Tuning a nanobody against a bacterial CdiI immunity protein

The starting design was a 113-residue nanobody (VHH) modelled against a bacterial CdiI immunity protein domain-containing protein, possibly just one domain of it. Nothing was measured at the bench: the structures were computed, and so was every verdict on binding.

Target sequence: MINSFESNFPQMYQFLGAWFSDLDYEDLTYKEVVKNYKKAAKSQEIDLLKLEFKEILTKKTIDYKYISHLSNIYFEDETDLLKWLNEIFVYLEKE

Starting nanobody: DVQLQASGGGSVQAGGSLRLSCVASQNLSEGALLGWYRQVPGSQRERVALITEEKIKYAGSVEGRFTISRDNAKNSIYLQMNNLKPEDSAVYYCRAATSPGYWGQGTQVTVSS

The two are predicted to dock like this:
């Protein structure tokens, strides 16, 4: 069985692929997207997503090109992606 | 888990109107990101309209002619399309943020000159 991002990080896969991939920044800000996600998702799903964020940010085992494709957001490099993920995680925890 | 089914397409002459409907299988949350998209064969899907609790947005090509609306009592969103043009001909899809890549069935709109 080949491991995939979806298998290892199912909540992150759903979050990035479903909530960001069809939008651009001028439609909704990323803060607004997270606000809407938190209203729509079950509390258990939000908690699991937060755990996946923590693991990804700690281990840094993430391919920025893959995440760019999944989310439809351009990331220039890994540093750019990690900065964005930290910003989103702040919104997820505080919103 | 929420399934969305688009309907209401058909053929109409240029200048005409159509109203598309999209019915959800479950109650739509207030936080839902809901949209209408269209696709011509061989092209990428284009987002035509977006509705959230706080905002409504349209593609520039349809602004002023199309209106998206939401009826929570019927678990539905709608797209009222007025002053239709041949370039509006496409398969139209509705979507909620539920799963990456899931689009469901679309409804064909054909506008003749």
């Amino acid at each position: 069985m080949i491991n995939s991002f979806e298998s290892n990080f199912p909540q992150m896969y759903q979050f990035l692929g479903a909530w960001f991939s069809d939008l651009d920044y001028e439609d909704l800000t990323y803060k607004e997207v997270v606000k809407n996600y938190k209203k729509a998702a079950k509390s258990q799903e939000i908690d699991l997503l937060k755990l996946e964020f923590k693991e990804i940010l700690t281990k840094k085992t993430i391919d920025y090109k893959y995440i760019s494709h999944l989310s439809n957001i351009y990331f220039e490099d890994e540093t750019d992606l990690l900065k964005w993920l930290n910003e989103i995680f702040v919104y997820l925890e505080k919103e | 888990d929420v399934q969305l089914q688009a309907s209401g397409g058909g053929s109409v002459q240029a200048g005409g109107s159509l109203r598309l409907s999209c019915v959800a299988s479950q109650n739509l949350s207030e936080g839902a990101l809901l949209g209408w998209y269209r696709q011509v064969p061989g092209s990428q899907r284009e987002r035509v309209a977006l509705i959230t609790e706080e905002k409504i947005k349209y593609a520039g090509s349809v602004e002023g002619r199309f209106t998206i609306s939401r009826d929570n009592a019927k678990n539905s969103i709608y797209l009222q399309m007025n002053n239709l043009k041949p370039e509006d001909s496409a398969v139209y899809y509705c979507r909620a943020a539920t799963s990456p890549g899931y689009w469901g069935q679309g409804t064909q709109v054909t506008v003749s000159s």

Residues are numbered sequentially along each chain, without an antibody numbering scheme. The nanobody used all three CDRs and part of its framework. Its L33, L50 and A97 lay against a hydrophobic patch made by the target's W19, L23 and L28, while its P100 rested on target Y13, Q14, G17 and A18. Binder R95, R47 and K55 formed salt bridges with target D22, D27 and E32, respectively, and binder E53 and E54 paired with target K39 and K35. Each variant was built on the best design so far, called the reference, and compared with it.

Judged against the reference, the G31L+L33H variant's predicted hold on the target was looser. In CDR1, G31 had only grazed target W19, N36, K39 and A40, while L33 sat against target W19, L28 and N36. The variant could not be placed reliably. Leucine may have crowded the first site, or polar histidine may have suited the hydrophobic patch poorly; the pairing left both possibilities open.

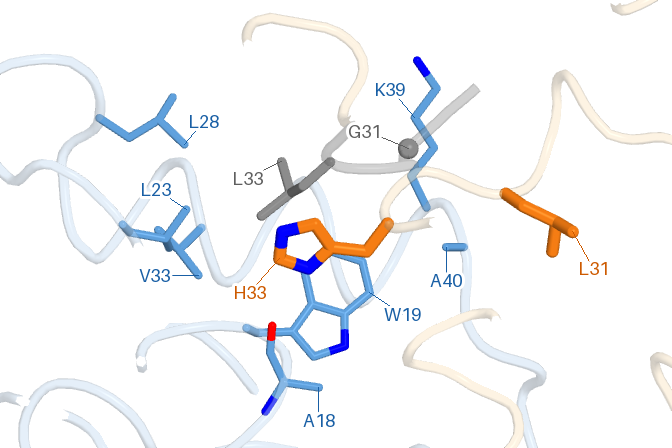
Binder L33H and G31L near target W19, L23, L28, K39 and A40, with old side chains gray, new ones orange and target residues blue. Only one of the repeated predictions is pictured each time, with dashes for its possible hydrogen bonds; only those that persist from model to model count as bonds in the text.

The S29Y+A97G variant's engagement with the target likely faded. S29 in CDR1 had touched target A40, and A97 in CDR3 had leaned on target W19. No dependable pose emerged. Tyrosine needs much more room than serine, while glycine removes a methyl group and loosens the backbone, so either could have been responsible.

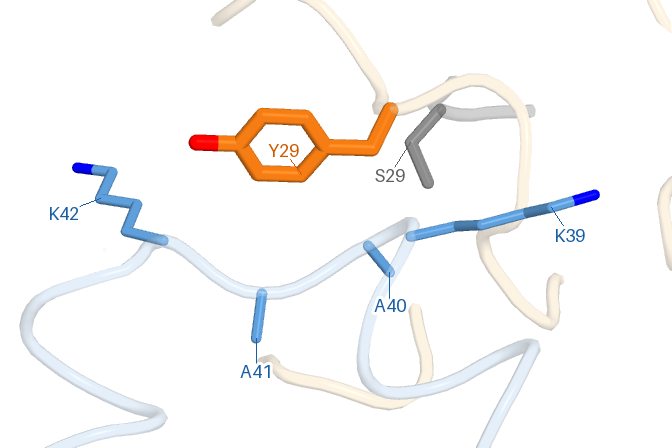
Binder S29Y beside target K39, A40, A41 and K42.

Predicted affinity for the K57G variant went down. This CDR2 lysine had lain against target D27, and without it the model was unsure where the nanobody belonged. A long, positive side chain probably suited this acidic loop, and glycine offered neither reach nor charge.

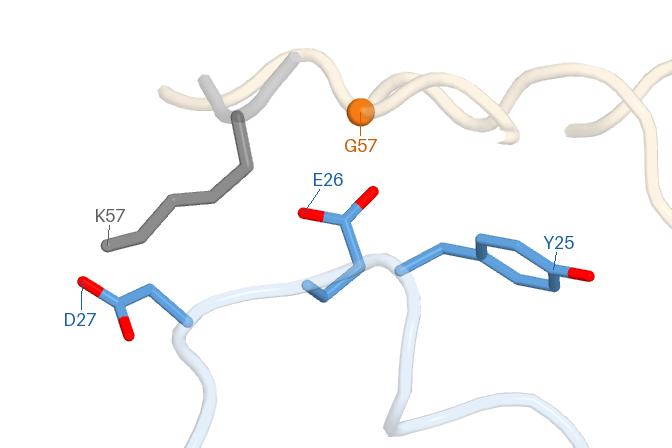
Binder K57G beside target Y25, E26 and D27.

For the P100N variant, binding to the target probably improved a great deal, and it became the reference. Where the CDR3 proline had touched four target residues, asparagine touched only Q14, but contacts shifted elsewhere. Binder S29 left target A40 and hydrogen-bonded to the K39 backbone, binder E54 gained a hydrogen bond to target N36, and binder L33 traded target L28 and N36 for L23. Removing the rigid proline may have let the whole nanobody settle differently.

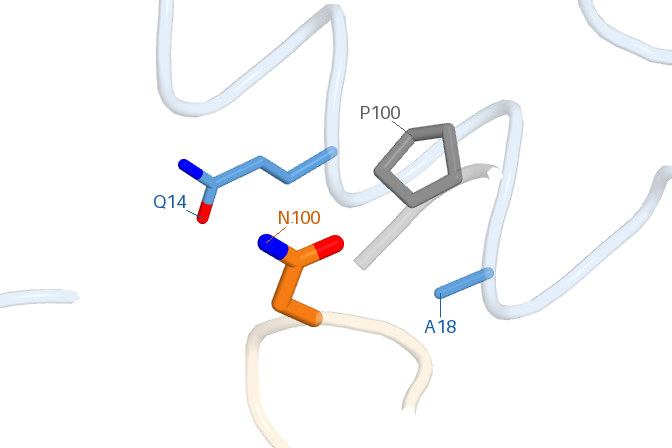
Binder P100N near target Q14 and A18, with the old binder laid onto the new pose.

K57H+A97F in the binder was predicted to weaken binding sharply. In the new reference, K57 formed a salt bridge with target D27 and a hydrogen bond to the E26 backbone, while A97 lay against target A18 and W19. The variant had no trustworthy placement. Histidine is shorter than lysine and mostly uncharged, and phenylalanine may have been too large for the alanine's space.

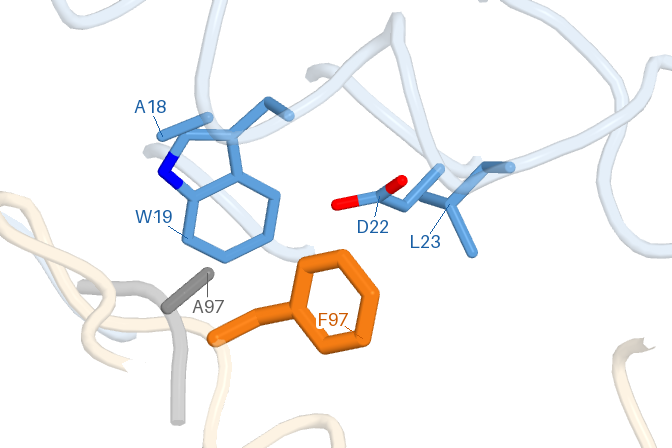
Binder A97F among target A18, W19, D22 and L23.

The K55W+T98W mutant was expected to bind far less avidly than the reference. K55 in CDR2 had rested on target D27 and hydrogen-bonded to its backbone. T98 in CDR3 had touched target A40 and made a backbone hydrogen bond to target W19. The pose became uncertain, perhaps from the bulk of either tryptophan or the loss of positive charge near the acidic loop.

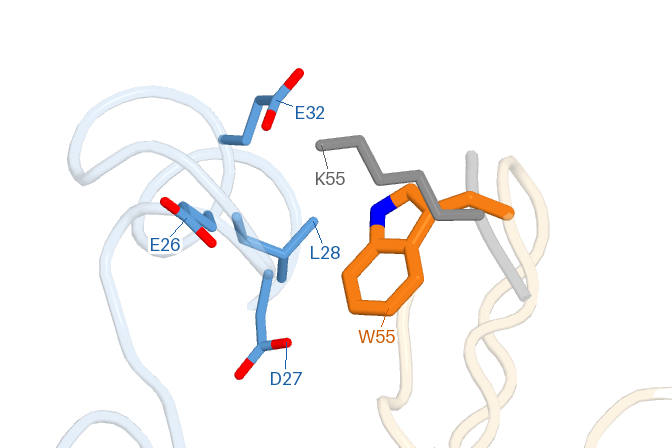
Binder K55W near target E26, D27, L28 and E32, with the variant laid onto the earlier design's pose.

The G101P variant's modelled hold on the target was looser than the reference's. The CDR3 glycine had hardly reached target A18. Proline made firm contact with it, but binder A97 lost its own contact there. The new contact thus came at the expense of an existing one, and proline may also have restricted the loop's shape.

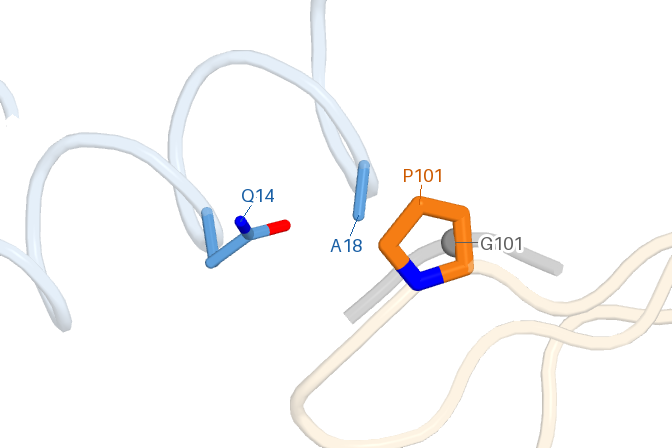
Binder G101P beside target Q14 and A18.

The R95H variant's engagement with the target likely faded sharply. From the base of CDR3, R95 had formed a salt bridge with target D22 and a hydrogen bond to the A18 backbone. With histidine, no convincing complex was found. This single mutation suggested that the site depended on arginine's length and charge.

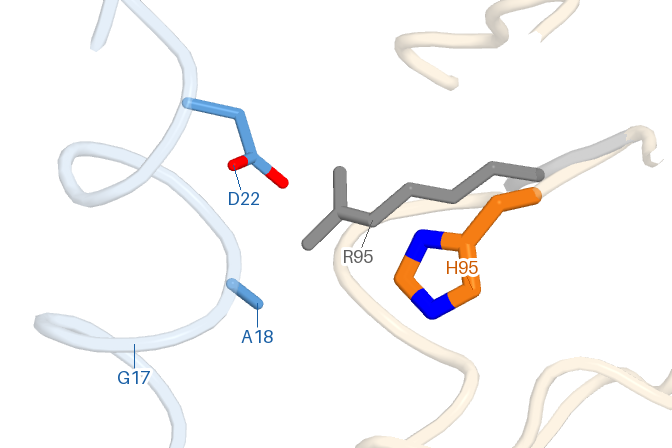
Binder R95H near target G17, A18 and D22, with the variant laid onto the earlier design's pose.

Predicted affinity for the L50K variant went down steeply. L50 in CDR2 had nestled against target L23 and D27, and the lysine variant lacked a reliable pose. Although a positive charge might look attractive beside D27, the position apparently needed a compact hydrophobic side chain to cover L23.

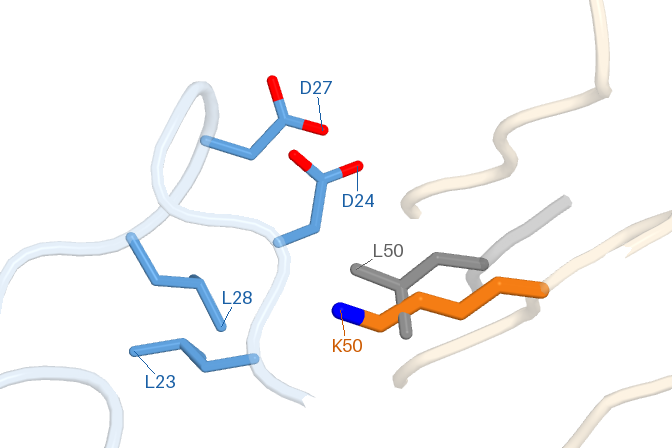
Binder L50K among target L23, D24, D27 and L28.

For the G31T+E53H variant, binding to the target probably deteriorated badly. G31 had skimmed the target near W19 and A40, and E53 in CDR2 had formed a salt bridge with target K39. The model could not settle on an arrangement. Histidine removed the negative partner for K39 and threonine added a branched side chain close to the target, but their effects could not be separated.

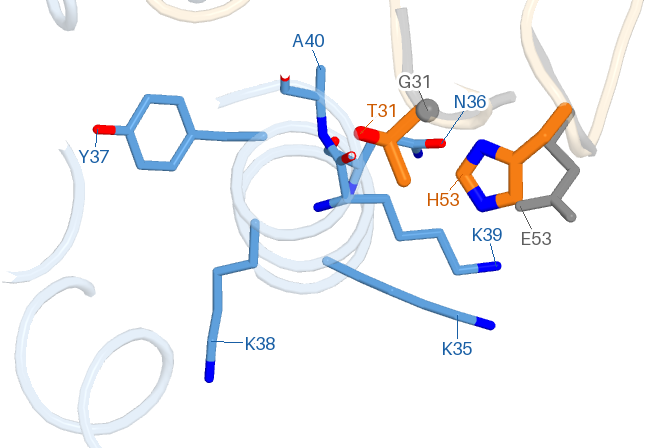
Binder G31T and E53H near target K35, N36, K39 and A40, with the variant laid onto the earlier design's pose.

A32V in the binder was predicted to weaken binding greatly. This CDR1 alanine had only brushed target W19 and A40, yet valine left the pose in doubt. The contacts explained little, though two extra methyl groups may have crowded the interface or disturbed the loop.

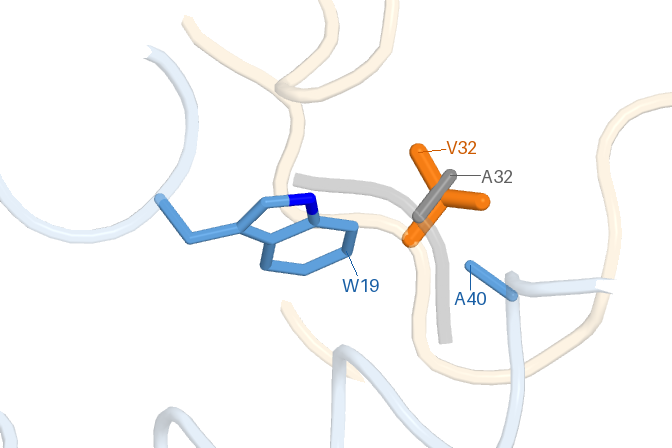
Binder A32V beside target W19 and A40.

The S99N mutant was expected to bind much less avidly than the reference. S99 in CDR3 had lain against target A41 and E45 and hydrogen-bonded to E45, whereas asparagine merely grazed target Q14 and A18. Binder S29, L33 and E54 slipped back toward their starting contacts, and binder K57 lost its salt bridge with target D27. The small hydroxyl side chain had probably helped anchor the arrangement seen after P100N.

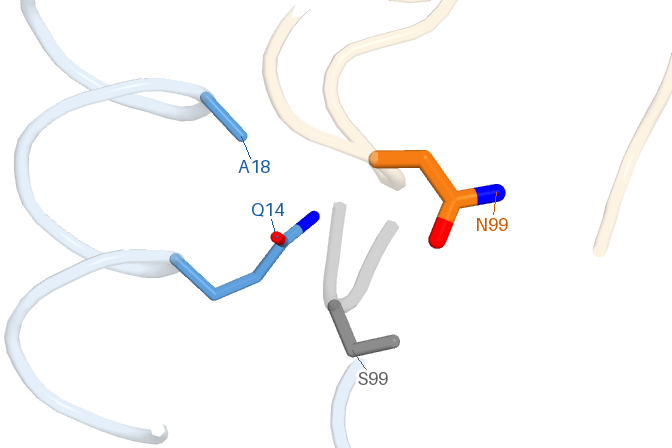
Binder S99N near target Q14 and A18, with the old binder laid onto the new pose.

Against the reference, the G31N+S99G variant's predicted hold was far looser. Unlike the glycine it replaced, N31 pressed on target K39 and A40 and hydrogen-bonded to the K39 backbone. G99 made a backbone hydrogen bond to target W19 but gave up A41 and E45. Binder R47 and L50 also lost their interactions with target D27, and binder S29 its hydrogen bond to target K39. Losing the bond to E45 again fitted a role for serine, although N31 may have contributed.

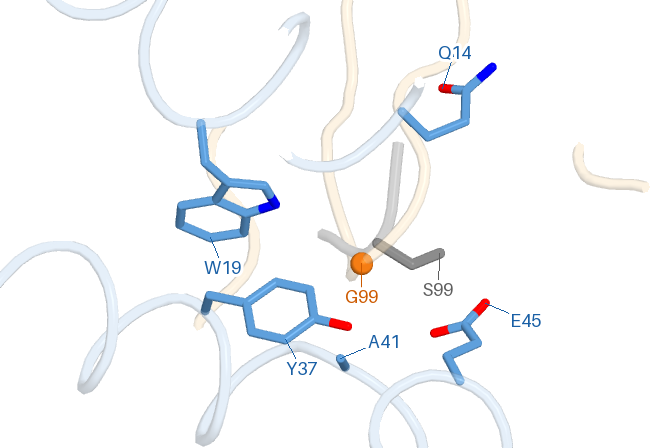
Binder S99G among target Q14, W19, Y37, A41 and E45.

The K57R+T98I variant's engagement with the target likely intensified, making it the next reference. R57 kept the lysine's salt bridge with target D27 and hydrogen bond to the E26 backbone, and added a salt bridge with E26. I98 only skimmed target W19, A40 and A41, without threonine's backbone hydrogen bond. Binder S29, L33 and E53 gained contact with target A40, N36 and K39, respectively, while binder S99 sat less closely against target E45. Arginine's broad charged group spanning two acids was a plausible explanation, but neither mutation was tested alone.

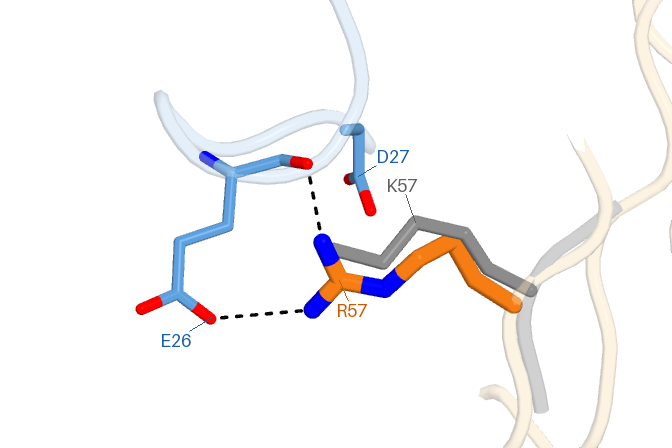
Binder K57R beside target E26 and D27.

Predicted affinity for the L50Y+R95M variant fell far below the reference's. L50 had covered target L23 and D27, R95 had engaged target D22 and A18, and the variant yielded no credible pose. Methionine cannot form a salt bridge, and tyrosine is larger and more polar than leucine. Either loss would agree with the earlier single mutations at these positions.

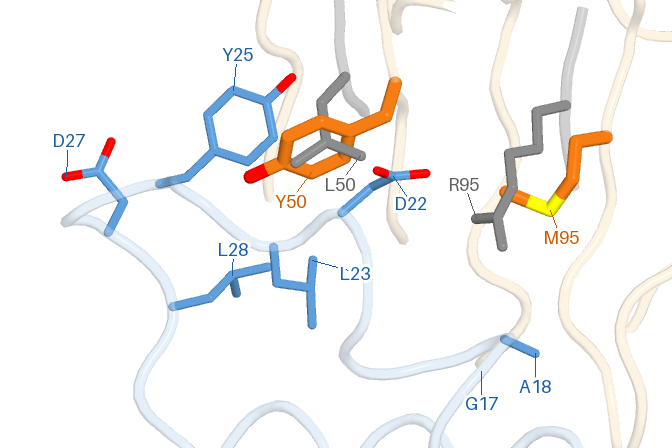
Binder L50Y and R95M near target A18, D22, L23, D27 and L28.

For the I98L variant, binding to the target probably persisted about unchanged, and the reference kept its isoleucine. Both side chains made only glancing contact with target W19, A40 and A41, which may explain the tolerance. Binder L33 and E53 lost close packing against target N36 and K39 at no evident cost.

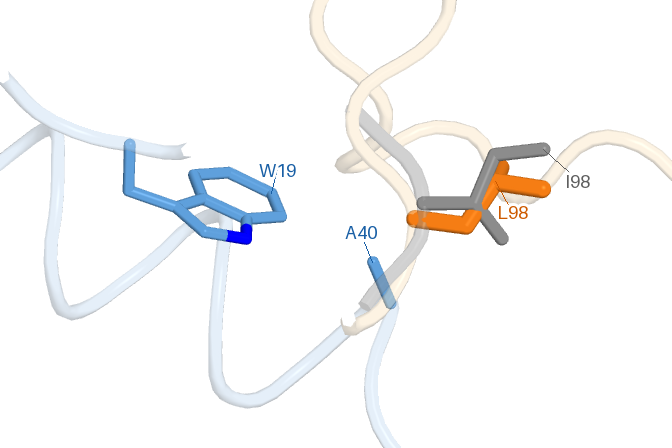
Binder I98L beside target W19 and A40.

S29P+A97V in the binder was predicted to strengthen binding, and both mutations were kept. P29 touched target A40 as serine had, and V97 lay against target A18 and W19 as alanine had. Binder S99 and N100 gained hydrogen bonds to target Q14, the former through backbone, while binder R95 lost its bond to the target A18 backbone. Proline may have steadied CDR1, or valine may have filled its space better; the credit could not be divided.

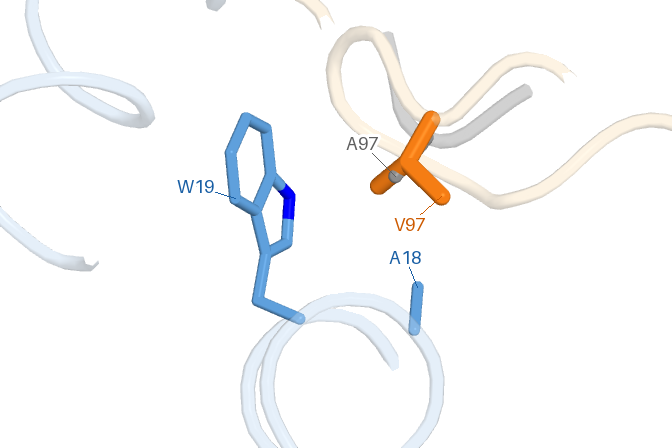
Binder A97V beside target A18 and W19.

That variant was the best overall. It carried S29P+K57R+A97V+T98I+P100N, had a confidently modelled interface, and was predicted to bind far better than the starting design.

Final nanobody: DVQLQASGGGSVQAGGSLRLSCVASQNLPEGALLGWYRQVPGSQRERVALITEEKIRYAGSVEGRFTISRDNAKNSIYLQMNNLKPEDSAVYYCRAVISNGYWGQGTQVTVSS

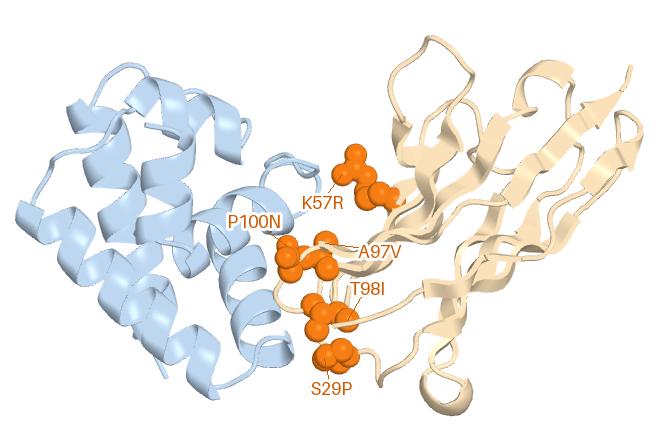
The final complex, with the target pale blue, the binder pale orange and side chains that differ from the start as orange spheres.

Taken together, the predictions favored modest hydrophobic side chains over the target's A18, W19 and L23: leucine at binder positions 33 and 50, and valine at 97. They favored long, positive side chains along the acidic loop, with binder R95 at target D22 and binder R47, K55 and R57 around target E26 and D27, while binder E53 answered target K39. In CDR3 they preferred serine at 99, bonding to target E45, and asparagine over proline at 100, facing target Q14. Binder position 98 accepted isoleucine or leucine, and 29 accepted proline. They argued against removing the positive charge at binder 57 or 95, adding one at 50, enlarging A32 or putting proline at 101. Variants that replaced binder G31 or introduced large aromatic side chains also fared worse, though those mutations always came paired with another.